The nanobody in this design run covers a mostly helical patch of a bacterial glutamate racemase, where greasy side chains and a loop tryptophan lie among glutamates and a lysine. All structures and effects on binding described here come from computation, not from laboratory measurement.

Target: MNNNSIGVFDSGLGGLTVLKEITSILPSENIVYFGDTARVPYGSRSKETVIKYTFQAINFLISKGVKAIVIACNTATARSLELAQAKYDIPIIGVIEAGARTAAYTTKNKVVGVIGTEGTINSKAYEGEIHKLDDRITIIGKACPLFVPIVEEGWANTEVAELTAKKYLEELQASNIDSLVLGCTHYPLLKKTINKVLEGKISLVNPARETAKDLKDVLTKNNLLNTNADKGGYYKYYVSDIPERFASIGKEFLNREITDIEQVEIQKY

Starting nanobody: QVQLQESGGGLVQAGGSLRLSCAVSGITFSAAIMYWYRQAPGKQRELVAIIFQSAETVYADSAKGRFTISRDNTKNTVYLQMDNLKPEDTAVYYCNASINRVQYWGQGTQVTVSS

Here is the predicted structure of the unmutated complex.
């Protein structure tokens, strides 16, 4: 029973799609969000750099007294989650286990696509987690590096997005997948465009909702749920770059105003 | 002051080639996504090609296999090489730069393909 905040970390704006699901399932919890907007994109960075950045973000969130941490970023989860769980004593969860579990249970023909950043796809983290549940599942990964800039420029529902999605998804369509994991926090904003390109024939797996459910289970099991509903539901945002730009664009991801936001020198942690 | 200046348009016979250029000033060019659009008389403006900051490219179906977009960050210039031109390619071609969700447009350059 604990009214301390939950820490949510993402490489940038996309983690707000995970935050949205957390606030829906756990409306009484307080949240500290950190978005590493000065150092995005993570998806093309070296493994060592992503681990360093993730540990700085975790150290920052711990300095704010958080009771648990969600690593919303798929790339940071893929590279860093196991090391972070070994190093720190508070509960830390990521997004890939929930996404992998949902994909394994959703597929009927056992052919699953995964789209993500280069870092996520090359790590084989989704393959590893899915195969723990069912090693007969064929997984076809595709790196989609243009999707993040498309979403961040506000073009998720444009011809630009559609043409780019056609380019990236053609191999997966030819491979008889029956489900597709949206393996980046930005990709839920492309859901309409992706469904259009796939002609609605393929189930889309968004890890965000299932990650929020996993968080609830972890908080319950560890007696960390907020005990004072009247003092819950406070959201504080931190970013490593200009707060005004994050607030302006981030309301699109979260579908609400962002008013309590502060810049942080993340490299000091 | 942001400026985008297209050049290289003109009259060409079907099957011919043209190379369009767009010189950009007033923004950090390497941080911009660059586009070519075109607008034929009486028609809506349509996307032709995109080149991202990474130099990765995307083409409209009408341009695939015939047009090539490229960029030179040392000259702050984006190019459109147009090969095997057809009368249907006749249009005003516009350069566009997008950075931080702000779009900037050039004045356009006329391309006319005679049959």

Residues are numbered sequentially along each chain, not by an antibody scheme. Each variant is built on the best design so far, the incumbent, and compared with it.

## Variant 1: I33F, F52Y, E56L

The binder's Ile33 grazes the target's Glu153 and Trp155, and Phe52 rests on target Leu146 and Ile150. Binder Glu56 touches Leu146, salt-bridges to Lys167 and hydrogen-bonds to Tyr168. Under these substitutions, predicted affinity drops sharply. No reliable pose emerges, so the cause is unclear, and the starting design stays.

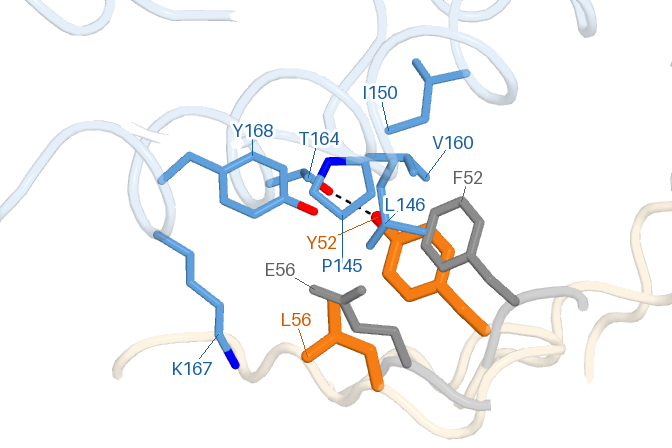
F52Y and E56L near target Leu146, Ile150, Lys167 and Tyr168, with old side chains gray, new ones orange and target residues blue. Dashes in these pictures mark polar contacts in a single prediction; some don't hold up in repeat predictions, and the text doesn't count them.

## Variant 2: Y35E, I50F, R101N

Binder Tyr35 leans on target Trp155, and Ile50 on Val160. Binder Arg101 hydrogen-bonds with Val151, Glu152 and Glu153, touches Ile249 and salt-bridges to Glu252. In this binder, the trio greatly reduces predicted binding, leaving the pose uncertain. Removing a positive charge and adding a negative one plausibly suits this acidic surface poorly.

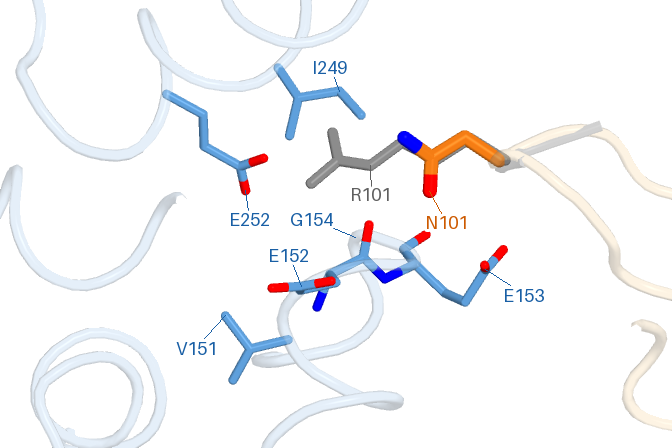
R101N, overlaid on the earlier pose, near target Glu152, Glu153 and Glu252.

## Variant 3: F52V

Only Phe52 changes, the CDR2 ring lying against the target's Leu146 and Ile150. With valine there, the complex is expected to form far less readily, and it has no dependable pose. Valine is also hydrophobic, but probably too short to fill the ring's place.

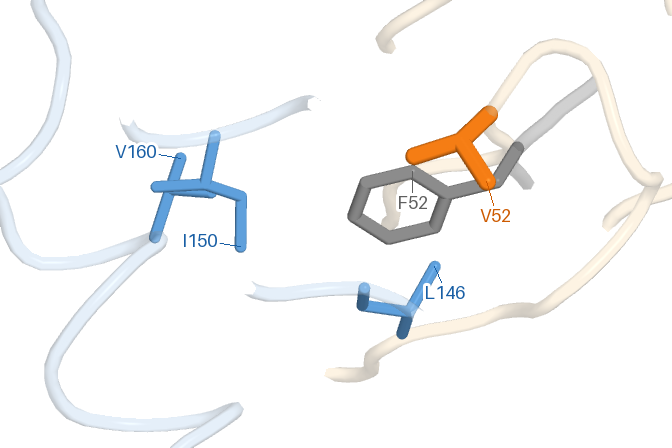
F52V beside target Leu146, Ile150 and Val160.

## Variant 4: I33F, F52Y, Q53I, E56L

The substitutions of variant 1 return, joined by one at binder Gln53, which has no steady contact with the target. With all four installed, the nanobody is predicted to be a much inferior binder, again without a clear pose. Q53I does not rescue the combination.

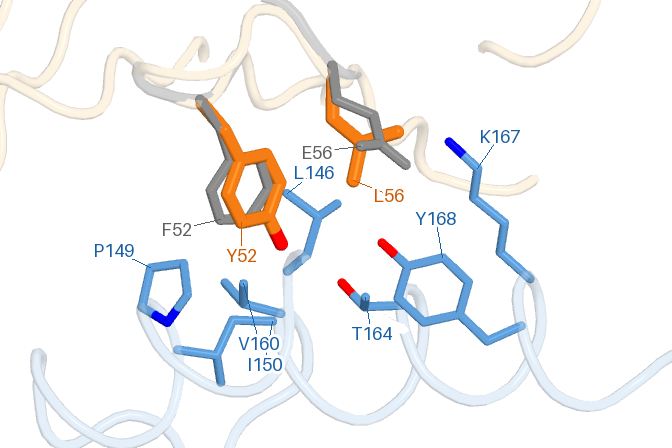
F52Y and E56L, overlaid on the earlier pose, near target Leu146, Ile150 and Lys167.

## Variant 5: S54P

Ser54, in the binder's CDR2, only brushes target Leu146. Proline here strongly disfavors modelled binding and leaves no trustworthy pose. So light a contact hardly explains that. Proline restricts the backbone and may distort the loop carrying Phe52.

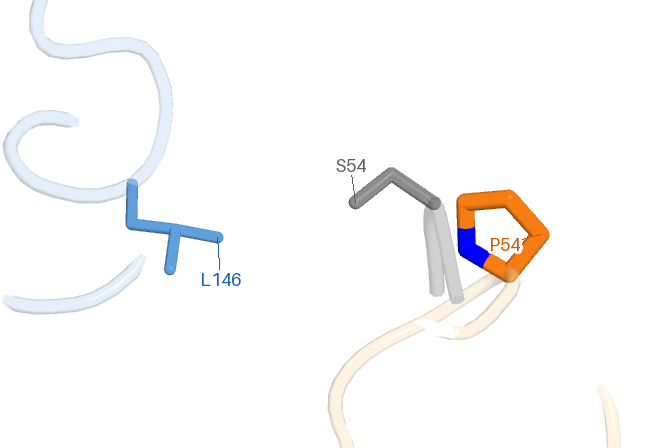
S54P next to target Leu146.

## Variant 6: F52I, E56V, R101Y

Binder Phe52 and Glu56 both touch target Leu146, while Arg101 pairs with Glu252. Under these substitutions, computed affinity falls steeply and the pose is unresolved. The variant gives up a ring and both salt bridges at once, so the loss cannot be assigned.

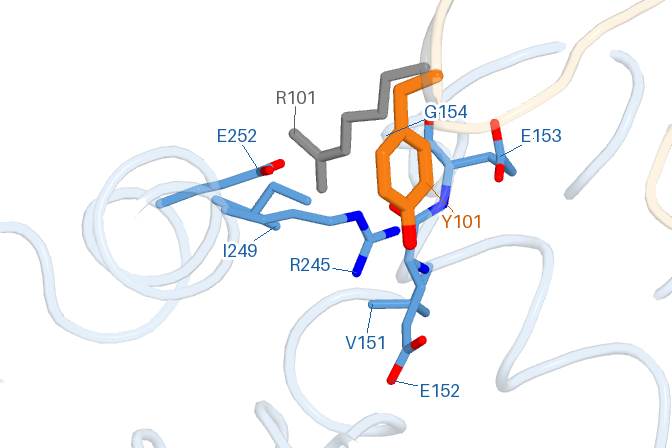
R101Y, overlaid on the earlier pose, near target Glu153, Ile249 and Glu252.

## Variant 7: Y35F, F52D, V58Q, R101Q

Binder Val58 lies against target Leu163 and Thr164, and changes along with Tyr35 (on Trp155), Phe52 (on Leu146 and Ile150) and Arg101 (paired with Glu252). The set greatly weakens predicted binding, with no convincing pose. Polar groups facing greasy surface, particularly the charged Asp52, are plausible culprits.

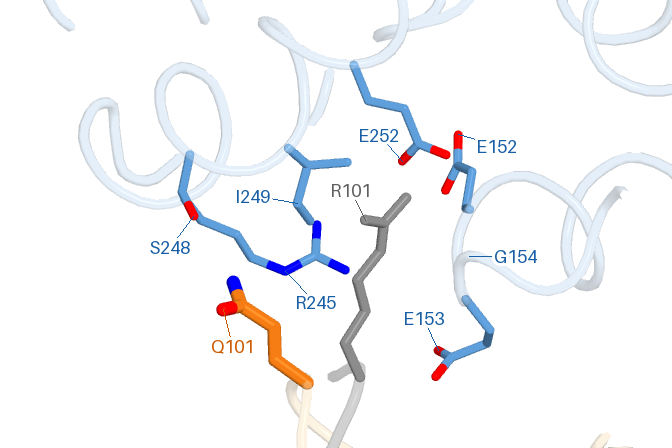
R101Q, overlaid on the earlier pose, near target Glu152, Glu153 and Glu252.

## Variant 8: N100P

Asn100, in the binder's CDR3, makes glancing contact with target Glu153 and Arg245. If it becomes proline, the complex is expected to form far less readily. The pose is too uncertain to read, but proline lacks a backbone NH and could misalign neighboring Arg101.

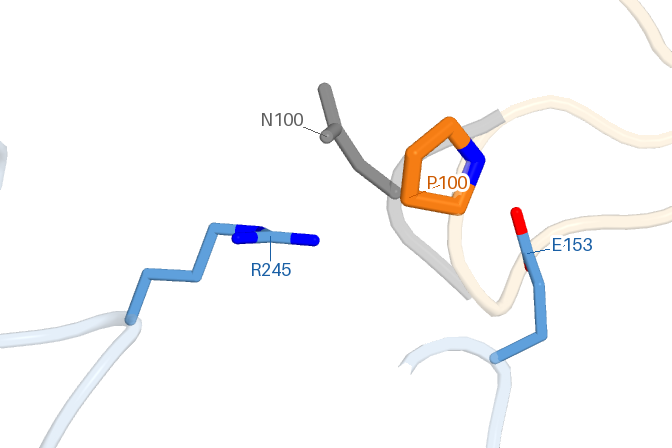
N100P near target Glu153 and Arg245.

## Variant 9: I33F

Ile33, the CDR1 residue that skims target Glu153 and Trp155, now changes alone. With I33F installed, the nanobody is predicted to be a superior binder. The ring settles against target Pro149 and Glu153, probably filling space that isoleucine left open. This becomes the incumbent, and it suggests that the trouble in variants 1 and 4 came from the other substitutions.

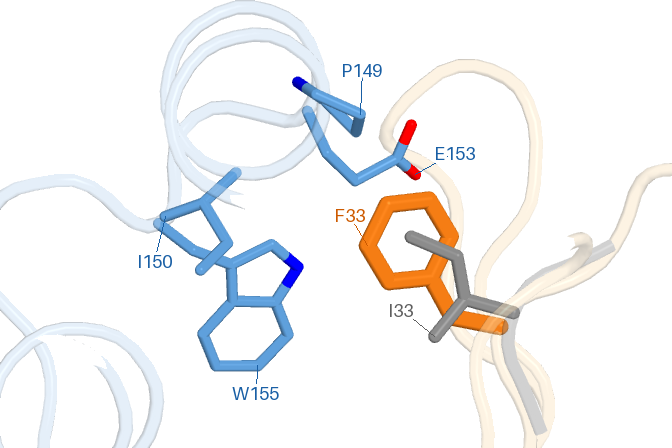
I33F among target Pro149, Ile150, Glu153 and Trp155.

## Variant 10: A31S, F52H, A55D, E56L

Binder Ala31 and Ala55 have no steady target contact. Phe52 and Glu56 both meet target Leu146, now Glu56's only partner. These substitutions strongly disfavor predicted binding, and no firm pose appears. Histidine may be too polar for position 52, though it is not tested alone.

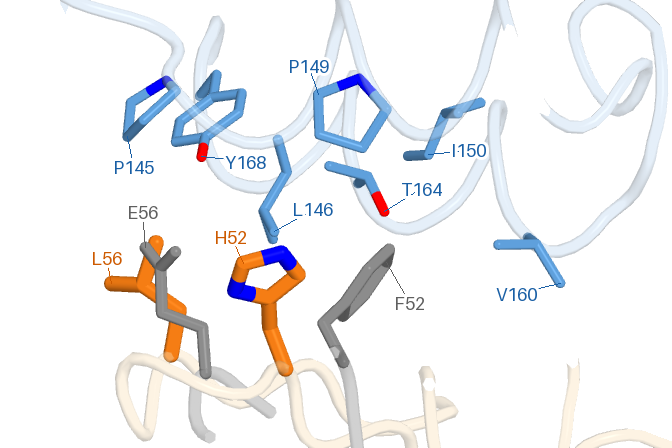
E56L and F52H near target Leu146, Ile150 and Tyr168.

## Variant 11: A31S, Y35F, S54N

Binder Ala31 makes no lasting contact, Tyr35 lies on target Trp155, and Ser54 grazes Leu146. Under these substitutions, predicted affinity rises sharply, and all three are carried forward. The new side chains keep much the same contacts, while the backbone of binder Asn100 gains a hydrogen bond to target Glu153. Shedding the tyrosine hydroxyl may suit the greasy surroundings, but the contacts explain little of so large a gain.

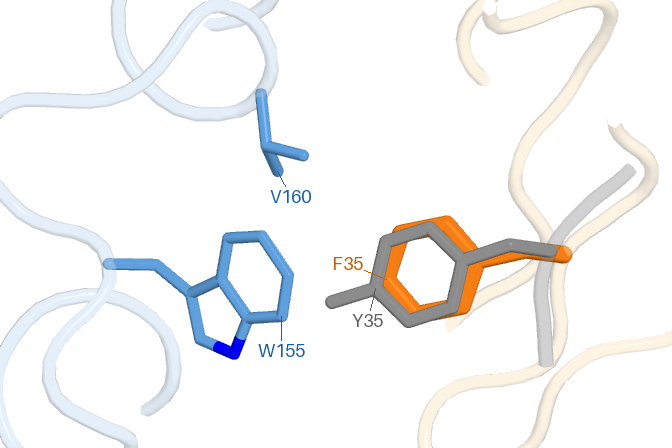
Y35F beside target Trp155 and Val160.

## Variant 12: E56Y

In this incumbent, binder Glu56 again reaches target Lys167 and Tyr168 as well as Leu146. E56Y reduces predicted binding and is dropped. Tyrosine keeps the Leu146 contact but loses the salt bridge and hydrogen bond, apparently with nothing to compensate.

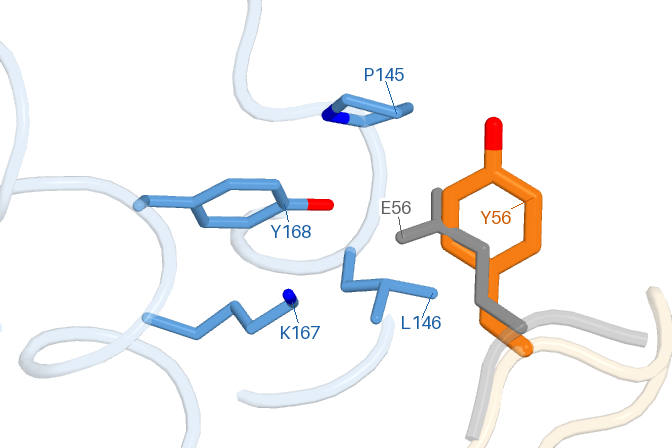
E56Y near target Leu146, Lys167 and Tyr168.

## Variant 13: F35W, F52I, R101W, Q103N

Binder Phe35 and Gln103 both touch target Trp155, Phe52 covers Leu146 and Ile150, and Arg101 pairs with Glu252. After these substitutions, the complex is expected to form far less readily, and its pose is in doubt. Crowding by the new tryptophans is possible, as is the cost of losing Phe52 or Arg101.

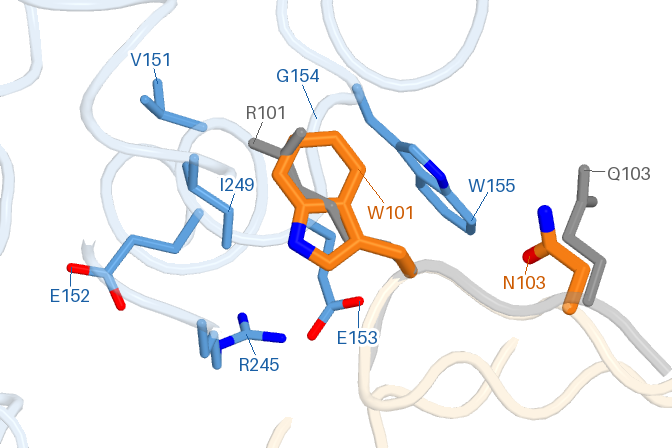
R101W and Q103N near target Glu153, Trp155 and Ile249.

## Variant 14: V58A, Y59S, S98G

Binder Val58 rests on target Leu163, which Tyr59 just reaches. Binder Ser98 hydrogen-bonds to Glu153 and touches Trp155. With these smaller residues installed, the nanobody is predicted to be an inferior binder, so the incumbent stays. The Leu163 contacts survive, but Gly98 only skims Trp155, and positions 98 and 99 both lose their hydrogen bonds to Glu153. A looser CDR3 is one possible reason.

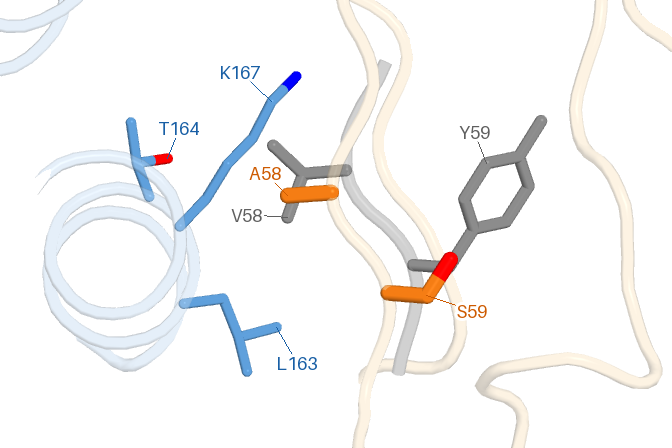
V58A and Y59S near target Leu163, Thr164 and Lys167.

## Variant 15: F35V, A55G, S98M, I99V

Binder Phe35 and Ser98 lie against target Trp155, Ser98 and the Ile99 backbone hydrogen-bond to Glu153, and Ala55 has no steady contact. Together, the substitutions favor predicted binding and are kept. Met98 spans Trp155 and Val160, perhaps using room freed by Val35, which only brushes Val160. Binder Leu47 and Ile50 gain contacts with Val160 and Leu163, respectively. This nonpolar packing seems to outweigh the lost hydrogen bonds at 98 and 99 and Glu56's lost links to Lys167 and Tyr168, though no substitution is isolated.

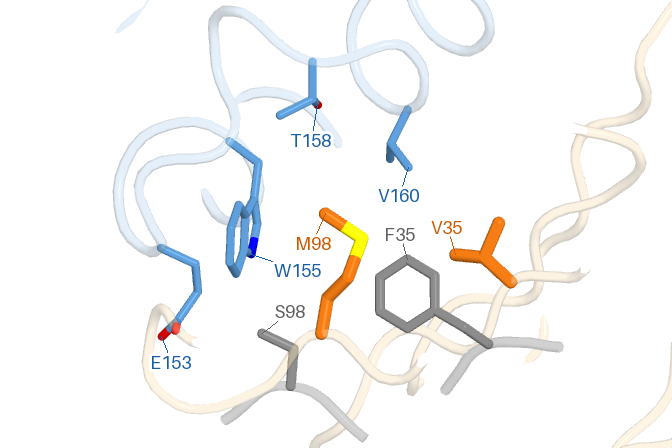
S98M and F35V near target Glu153, Trp155 and Val160.

## What the target wants

Variant 15 is the best design overall, with a confidently modelled interface and far better predicted binding than the start. It carries A31S, I33F, Y35V, S54N, A55G, S98M and I99V.

Final nanobody: QVQLQESGGGLVQAGGSLRLSCAVSGITFSSAFMVWYRQAPGKQRELVAIIFQNGETVYADSAKGRFTISRDNTKNTVYLQMDNLKPEDTAVYYCNAMVNRVQYWGQGTQVTVSS

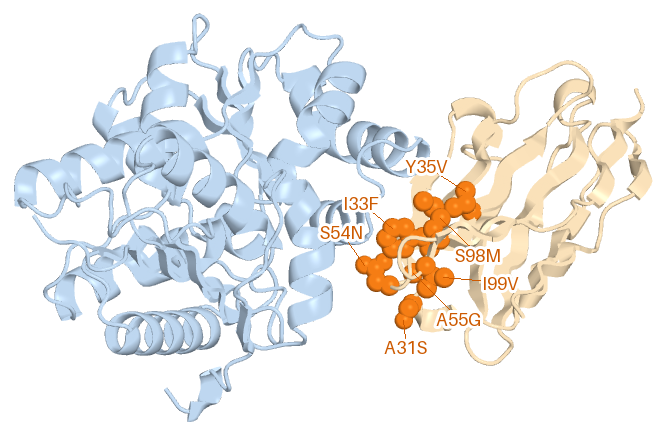
The final complex, with the target pale blue, the binder pale orange and side chains that differ from the start as orange spheres.

The predictions favor a hydrophobic center. On the binder, that means phenylalanine at 33 over target Pro149, Ile150 and Trp155, and at 52 over Leu146, Ile150 and Val160. Aliphatic side chains at 47, 50 and 58 cover Val160 and Leu163. Methionine at 98 suits Trp155 and Val160, at least alongside valine at 35.

At the polar edge, the predictions favor Arg101 against target Glu252, with the backbone of binder residues 100 and 101 bonded to Glu153 and that of Thr57 to Lys167. Every variant lacking Arg101 fares badly, although each has other changes too. Glutamate beats tyrosine at 56, yet its salt bridge appears dispensable.

The clearest things to avoid are proline at 54 or 100 and shrinking Phe52 to valine. No variant that replaces Phe52 with anything else keeps a reliable pose either.